Tuning an antibody against a helix-turn-helix regulator

The target, a helix-turn-helix transcriptional regulator from Paracoccaceae: MSQKTSELFASMGARLAITRNEIGLSQAGMAEALGVSHRAYHSYEKGQRGLPVETLVALHDRFQVDLMWILLGNRSARVEHDLKALEEFEVALDTYLAKQGIKLKTEKRGAIAARWYRSFLQGKPIEMDDVHTWIELLTE

The starting antibody Fv: VH: EVQLVESGAEVKKPGSSVKVSCKASGGTLSNSAITWVRQAPGQGLEWVGGFYFSTGRANYAQKFQGRVTITADESTSTAYMELTSLTSEDTAVYYCARDDFDGDIPMAPWGQGTLVTVSS VL: DIQLTQSPSSLSASVGDRVTITCQASQDVDDNLNWYQQKPGKAPNLLIYDADKLHTGVPSRFRGSGSGTDFTFTISSLQPEDIATYYCQQDYRIPLTFGQGTRLEIK

Co-folded model of the target and the binder:
Amino acid sequence: MSQKTSELFASMGARLAITRNEIGLSQAGMAEALGVSHRAYHSYEKGQRGLPVETLVALHDRFQVDLMWILLGNRSARVEHDLKALEEFEVALDTYLAKQGIKLKTEKRGAIAARWYRSFLQGKPIEMDDVHTWIELLTE
Amino acid sequence: EVQLVESGAEVKKPGSSVKVSCKASGGTLSNSAITWVRQAPGQGLEWVGGFYFSTGRANYAQKFQGRVTITADESTSTAYMELTSLTSEDTAVYYCARDDFDGDIPMAPWGQGTLVTVSS
Amino acid sequence: DIQLTQSPSSLSASVGDRVTITCQASQDVDDNLNWYQQKPGKAPNLLIYDADKLHTGVPSRFRGSGSGTDFTFTISSLQPEDIATYYCQQDYRIPLTFGQGTRLEIK
Repeated sequence: MSQKTSELFASMGARLAITRNEIGLSQAGMAEALGVSHRAYHSYEKGQRGLPVETLVALHDRFQVDLMWILLGNRSARVEHDLKALEEFEVALDTYLAKQGIKLKTEKRGAIAARWYRSFLQGKPIEMDDVHTWIELLTE
Repeated sequence: EVQLVESGAEVKKPGSSVKVSCKASGGTLSNSAITWVRQAPGQGLEWVGGFYFSTGRANYAQKFQGRVTITADESTSTAYMELTSLTSEDTAVYYCARDDFDGDIPMAPWGQGTLVTVSS
Repeated sequence: DIQLTQSPSSLSASVGDRVTITCQASQDVDDNLNWYQQKPGKAPNLLIYDADKLHTGVPSRFRGSGSGTDFTFTISSLQPEDIATYYCQQDYRIPLTFGQGTRLEIK
């Protein structure tokens, strides 16, 4: 096995282990879910052999795992940044609503969050002052 | 380096149960499995099931599901296989073997085998 | 379940002969195919694992090859102590399964 192939298998195995831990399964549990033996699965995580295509498909079908992450390591810091930003927005919105004594219908709250996130993805995040103005207009 | 020693031969009546032990020496069973394989007289090898020390779980061939229980005591480095509702078709030598996940070595070493004879 | 079919079921060969045993899997087992030797009255002994890897202490006259569904086990120069039954075994999927065995005798 070439050095380049060995490095590929090791990288894929490490990402597989990360993914399994995020799902919350033991190696035995993941092996059973994927329909492979425990020894085969352990060898995939150690990079001692490559993941079979059918096992990759099972991983996607059963757990909705991003195969580009497994194959290529494509899980950008952008995704984590976006999730953190969304969490911070939701906290700020809830804090403002509670402080002002405002109760929004779930549908309207969802629409505000969706509009904020769409602008955030476009690189033009809406300021919280503008979000507050939207809320005032919707509650009039 | 690791050696597996099984319990002695047993003669059983139909409908009874048997519990075979497999003690490891000369190493540890962490990151290992103990696998049980049987061989009826003059026949080939048949996987019964295994115990995985990293998770504390066992799995079994469907043929034995509901009749077999595989357990282990890591503190004594001993695995056990209990088979219930015995019939004459269960007469076989029962082997234990070690799967070394750290070394990526399947079924090596093997125990010496335990003959279980089921007769009326 | 994955069935493994060995060929031949038995054979006789002379000391020094090249011996070939094949194992065919009913489904793709990748390279998760192992070979065991069992001498009469003894436990099986691992010879080859993962299709082509020689277990520690096994003489270099033993060799394995193949992947997917078709596997071959070869003894390059048969020795008297090689009288045994040989089994292939897959550990790709549960349940683990063995071939029916190939009995090797010396002429």

Antibody residues carry H: or L: for the heavy or light chain, numbered sequentially along each, and residues without a prefix belong to the target. The structures and binding effects described here, however reasonable they look, were computed and never measured.

The site covered several helices and their connecting loops. Target Arg39 formed salt bridges with H:Asp104, L:Asp50 and L:Asp91, while Arg49 paired with L:Asp31 and L:Asp50. The light chain's CDR3 ran past Gly35, Val36 and Ser37 and reached Pro52 and Glu54, and the heavy chain touched Ala28, His38 and His42. This design was the first baseline, the best so far against which a trial was judged.

The first trial, H:T55R/L:N32Q/L:D50M, was predicted to bind far more weakly. H:Thr55 had rested against Ala28, L:Asn32 had hydrogen-bonded to Arg49, and L:Asp50 had bridged Arg39 and Arg49. The variant could not be placed reliably on the target. Removing a negative charge between arginines was a plausible cause, though the mutations were not tested separately.

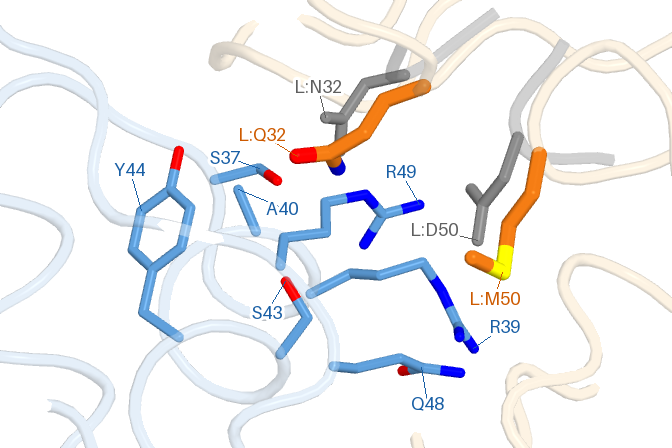
L:N32Q and L:D50M near Arg39 and Arg49, with old side chains in gray, new ones in orange and target residues in blue. Each close-up shows one of several predicted models, with close polar atoms joined by dashes; a bond that most other predictions lack is treated as absent in the text.

L:Y49F/L:Y92L/L:R93G was expected to be a much weaker binder. Framework residue L:Tyr49 had only grazed Arg39, but L:Tyr92 had lain against Val36, Pro52 and Glu54, hydrogen-bonding to Glu54 and the Ser37 backbone. L:Arg93 had held the Gly35 backbone and paired with Glu54. No dependable binding mode emerged, perhaps because neither leucine nor glycine could offer those polar side-chain contacts.

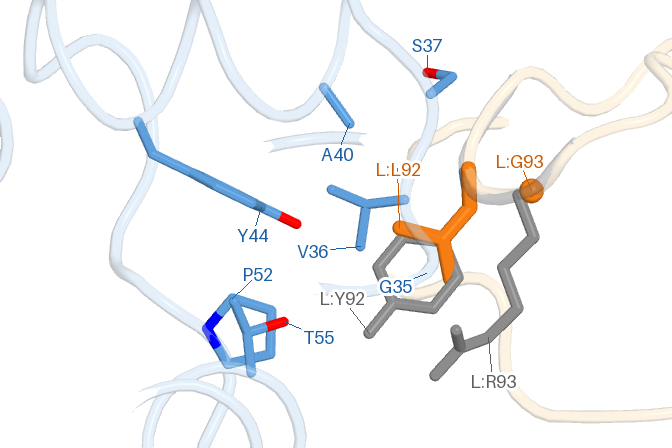
L:Y92L and L:R93G beside Gly35, Val36, Ser37 and Pro52.

With L:Y92T alone, the antibody was predicted to bind far more weakly. Its position on the target was uncertain, but the single mutation showed that this residue mattered. Threonine has a hydroxyl too, yet it was probably too short to cover Pro52 and reach Glu54 as tyrosine had.

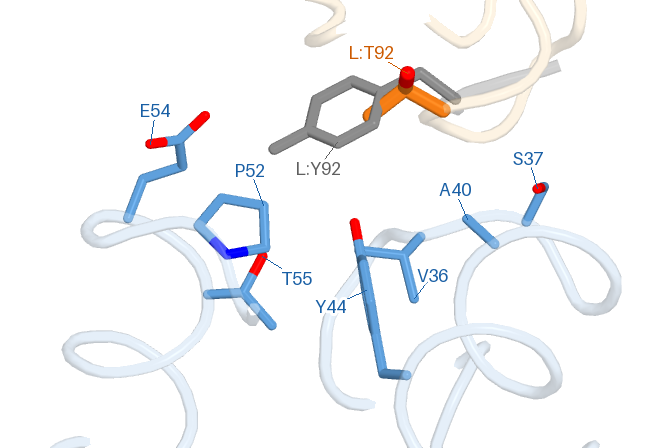
L:Y92T with Val36, Pro52 and Glu54.

Next came L:D30E, which was expected to be a weaker binder. L:Asp30 in CDR1 had only skimmed Arg49, Gly50 and Pro52, and glutamate kept its charge on a longer side chain. With no trustworthy model of the complex, the contacts did not explain the loss.

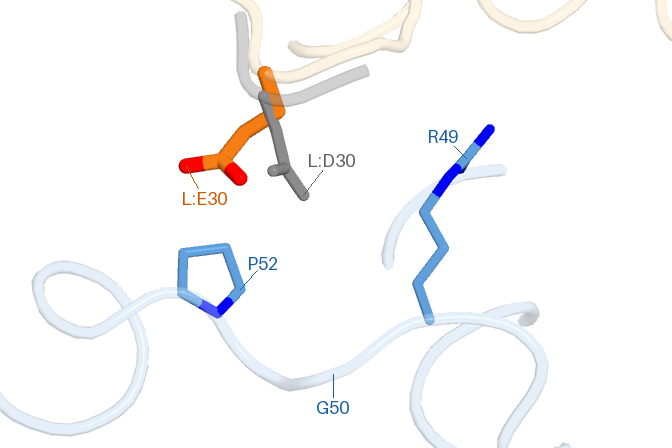
L:D30E near Arg49, Gly50 and Pro52.

H:D104S/L:Y92F/L:I94T was predicted to bind more weakly. H:Asp104 had formed a salt bridge and a backbone hydrogen bond with Arg39 and touched Gln48, while L:Ile94 had leaned on Ser37. The variant's placement was unresolved. It lacked that acidic charge, the tyrosine hydroxyl that had met Glu54, and some nonpolar bulk, any of which could have mattered.

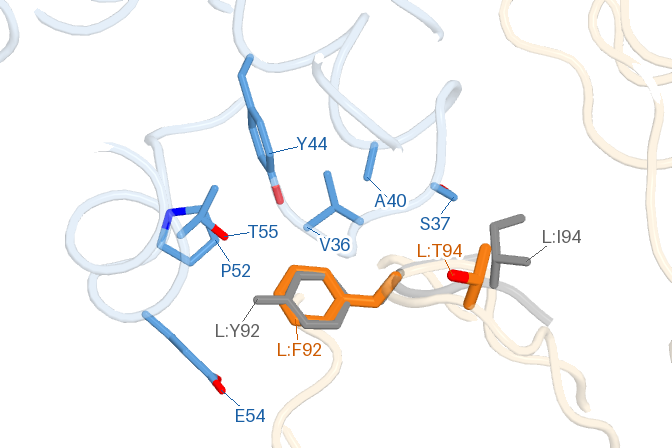
L:Y92F and L:I94T near Ser37, Pro52 and Glu54.

The combination H:F101Y/H:D104E/L:I94R was expected to make a far weaker binder. H:Phe101 had sat against Arg39 and His42, with a backbone hydrogen bond to the latter. Both heavy-chain mutations were conservative, whereas L:Arg94 replaced a nonpolar neighbor of Ser37 with a long, charged one. No reliable structure was available to tell their effects apart.

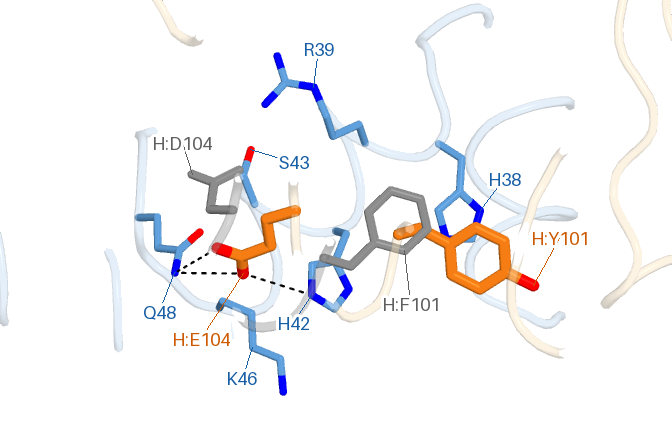
H:D104E and H:F101Y around His38, Arg39, His42 and Gln48.

In the seventh trial, H:Y52F/H:P106I/L:D30E was predicted to bind much more weakly. H:Tyr52 had contacted His38, and H:Pro106 had pressed against Arg39. The new arrangement was again uncertain. L:D30E had been unfavorable alone, and losing the tyrosine hydroxyl or the proline ring may have added to the cost.

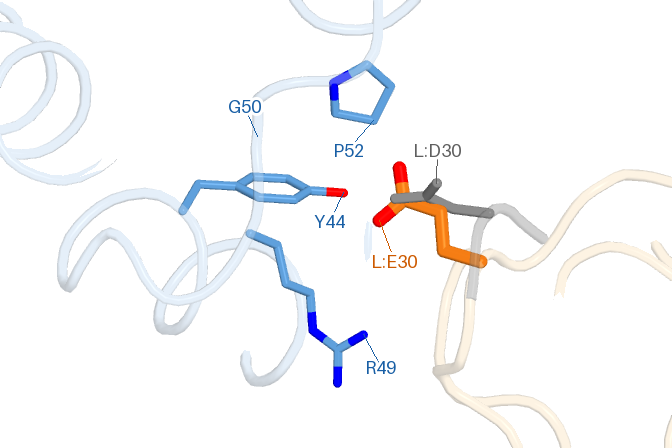
L:D30E with Tyr44, Arg49, Gly50 and Pro52.

H:P106G by itself was expected to be a far weaker binder, and it gave no convincing complex. Glycine removed the ring that had met Arg39. It also allows much more backbone freedom than proline, so it may have loosened the heavy chain's CDR3.

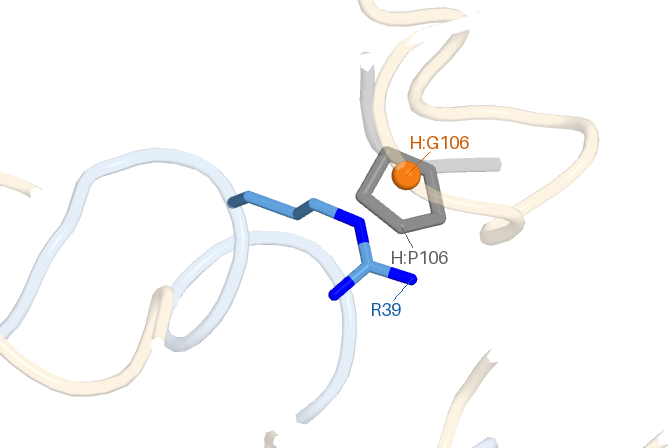
H:P106G next to Arg39.

L:D30L/L:Y49L/L:I94L was predicted to bind far more tightly and became the baseline. L:Leu30 settled against Pro52, which the aspartate had merely brushed. L:Leu49 stayed at the fringe of Arg39, and L:Leu94 kept the contact with Ser37. Elsewhere, H:Thr55 gained contact with Ser26 and H:Phe101 with His38. A nonpolar side chain beside a proline ring was an appealing explanation, consistent with glutamate's poor showing there, but the credit belonged to the set as a whole.

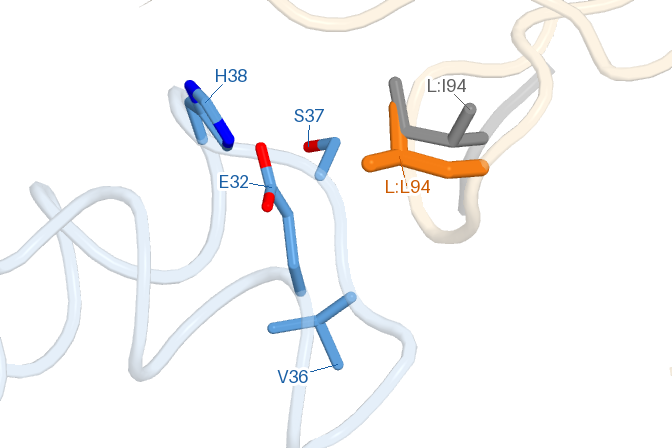
L:I94L beside Val36, Ser37 and His38.

On this baseline, H:T28S was predicted to bind about equally well and was not kept. Neither threonine nor serine at this CDR1 position made lasting contact with the target, so the lost methyl group presumably mattered little.

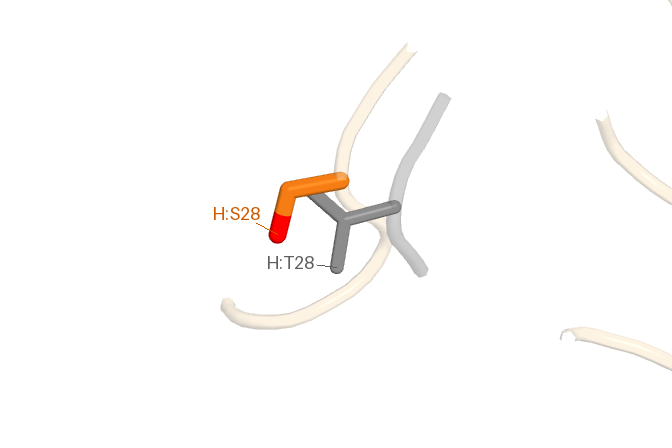
H:T28S, with no target residue close enough to draw.

H:S54K was expected to yield a weaker binder. Serine and lysine both made only glancing contact with Gln27, so the contacts offered no clear reason.

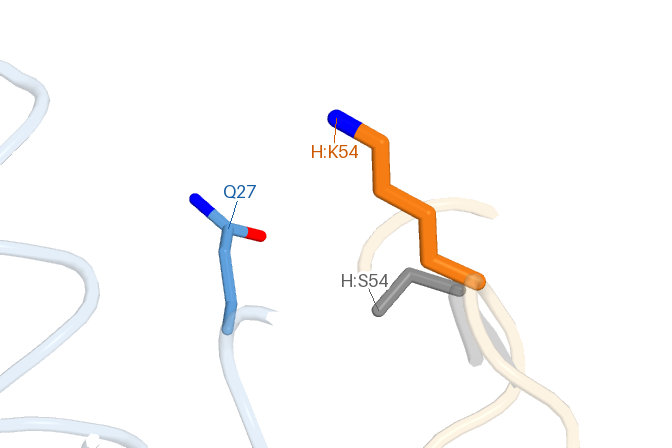
H:S54K near Gln27.

With H:T55D, the design was predicted to bind more tightly, and it replaced the baseline, retaining the three leucines. H:Thr55 in CDR2 had rested against Ser26 and Ala28. Aspartate gave up the Ala28 contact but stayed against Ser26 and hydrogen-bonded to it. A carboxylate is a good acceptor, so that bond likely accounted for the gain.

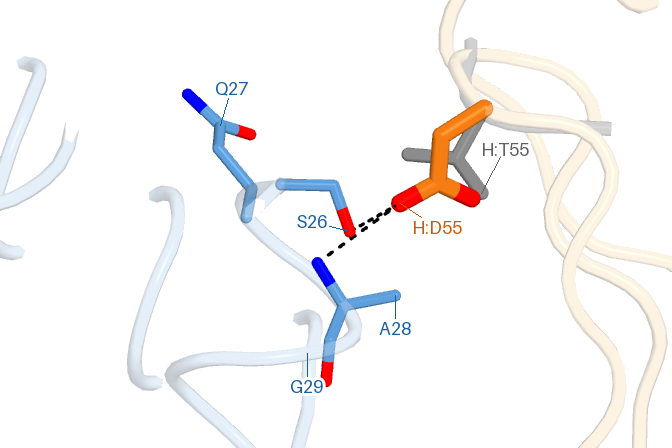
H:T55D with Ser26, Gln27, Ala28 and Gly29.

Tried on the new baseline, H:P106G was expected to be a weaker binder. Glycine hardly reached Arg39, and the surrounding network shifted. Arg39 lost its salt bridge to L:Asp50 and its backbone hydrogen bond with H:Asp104, gaining a salt bridge to H:Asp99 and a backbone hydrogen bond with H:Asp100. H:Asp102 also bonded to His42. These new contacts evidently did not compensate, suggesting that proline helped organize the loop around Arg39.

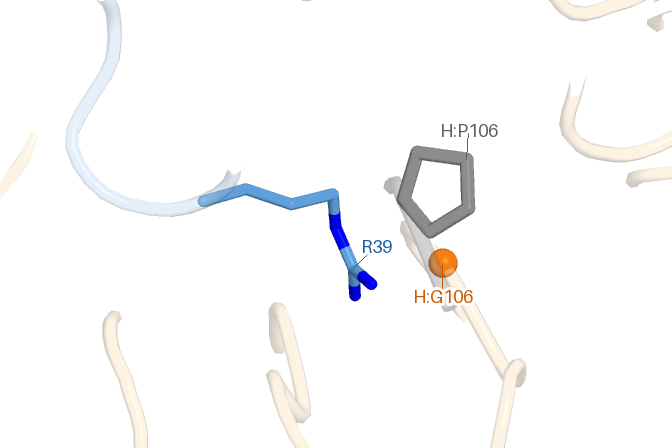
H:P106G and target Arg39.

H:R57T/L:L49M/L:D91H was predicted to bind far more weakly. In the baseline, H:Arg57 lay against Gly29 and formed a salt bridge with Glu32, whereas threonine only skimmed Ala28. L:Met49 lost the faint contact with Arg39. L:His91 kept the backbone hydrogen bond to Ser37 and touched Arg39, but without aspartate's salt bridge. The lost charge pairing was the likeliest cause.

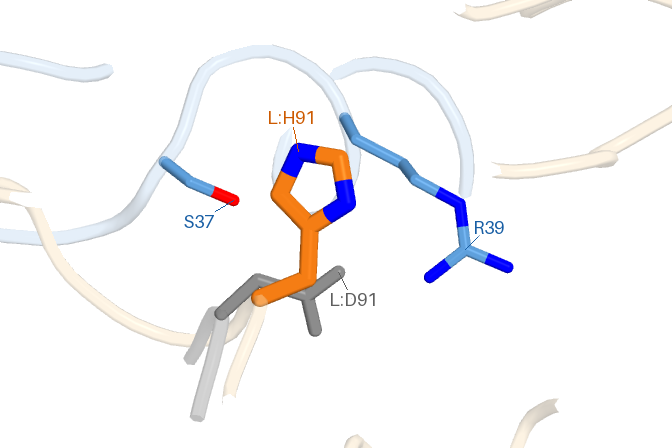
L:D91H beside Ser37 and Arg39.

A much weaker binder was expected from H:I105Q/L:N34K/L:Y92L. H:Gln105 lost isoleucine's slight contact with Arg39, and L:Lys34 put a positive charge near that arginine, where asparagine had been a marginal, neutral neighbor. Arg39 parted from H:Asp104 and L:Asp50 and engaged H:Asp99 and H:Asp100 instead. L:Leu92 preserved the backbone bond to Ser37 but lost Pro52 and Glu54. Repulsion and the missing tyrosine probably both contributed.

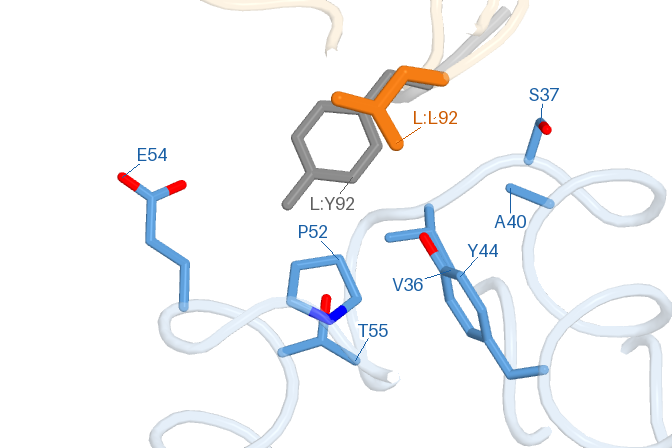
L:Y92L with Ser37, Pro52 and Glu54.

H:N59L/H:F101D/L:Y92V was predicted to bind much more weakly. H:Leu59 made fuller contact with Glu32 than asparagine had, but H:Asp101 only grazed His38 and His42, where phenylalanine had covered them and Arg39. L:Val92 retained just the backbone bond to Ser37. Despite new backbone hydrogen bonds from H:Asp102 to His42 and H:Gly103 to Arg39, the H:Asp104–Arg39 and L:Arg93–Glu54 salt bridges disappeared, as did the L:Leu30–Pro52 contact. The aromatic rings may have been supporting their neighbors too.

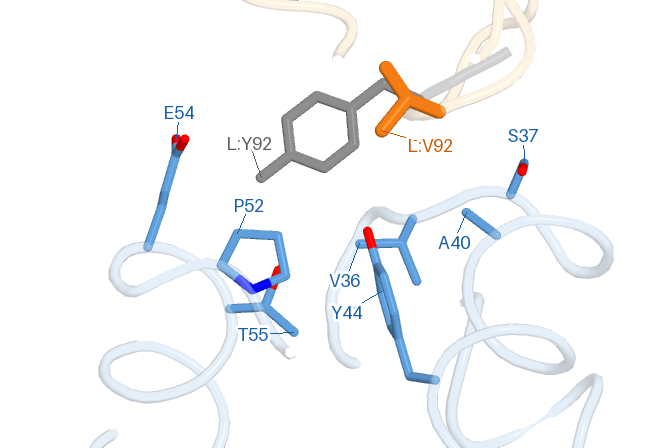
L:Y92V near Val36, Ser37, Pro52 and Glu54.

H:R57I/H:F101I/L:N32R was predicted to bind about as tightly as the baseline and was not adopted. H:Ile57 lost Gly29 and the Glu32 salt bridge, and H:Ile101 kept only His42. L:Arg32 traded asparagine's hydrogen bond to Arg49 for one to Ser43 and contact with Ala40, while bringing positive charge near Arg39 and Arg49. L:Lys53 also came near Arg49, and H:Asp55 switched its hydrogen bond from Ser26 to the Gln27 backbone. The new contacts may have offset the losses, but they did not clearly explain the even result.

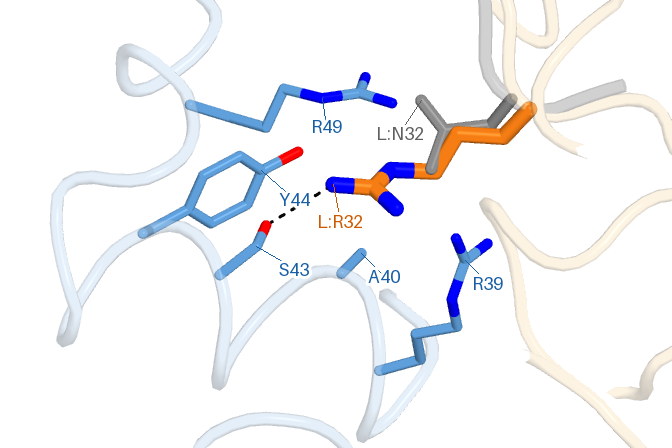
L:N32R among Arg39, Ala40, Ser43 and Arg49.

The best design overall carried H:T55D/L:D30L/L:Y49L/L:I94L. It was predicted to bind far more tightly than the starting antibody, with a confidently modelled interface.

Its sequence: VH: EVQLVESGAEVKKPGSSVKVSCKASGGTLSNSAITWVRQAPGQGLEWVGGFYFSDGRANYAQKFQGRVTITADESTSTAYMELTSLTSEDTAVYYCARDDFDGDIPMAPWGQGTLVTVSS VL: DIQLTQSPSSLSASVGDRVTITCQASQDVLDNLNWYQQKPGKAPNLLILDADKLHTGVPSRFRGSGSGTDFTFTISSLQPEDIATYYCQQDYRLPLTFGQGTRLEIK

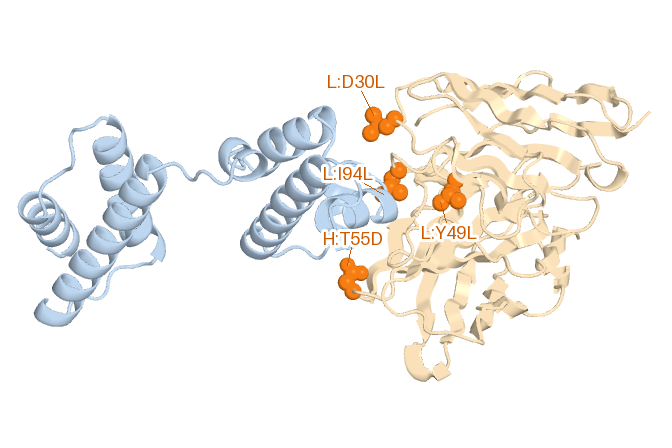
The final complex, with the target in pale blue, the antibody in pale orange and the mutated side chains as orange spheres.

The predictions favored an acidic surround for target Arg39 and Arg49, supplied by H:Asp104, L:Asp31, L:Asp50 and L:Asp91, with the rigid H:Pro106 against Arg39. They also favored L:Tyr92, long enough to cover Pro52 and hydrogen-bond to Glu54, and a short acceptor, H:Asp55, beside Ser26. Leucines at L:30, L:49 and L:94 were favored as a group, with L:Leu30 against Pro52 and L:Leu94 against Ser37. L:Arg93 supplied a positive partner for Glu54. H:Arg57 did the same for Glu32 and H:Phe101 covered His38, Arg39 and His42, although one combination replaced both without a net predicted loss.

The clearest things to avoid, judging by single mutations, were threonine at L:92, glycine at H:106, glutamate at L:30 and lysine at H:54. Combined mutations also argued against stripping acids from around Arg39. Positive charge near that arginine deserved caution, since it appeared in one design with much weaker predicted binding and was tolerated in another where the new side chain found contacts of its own.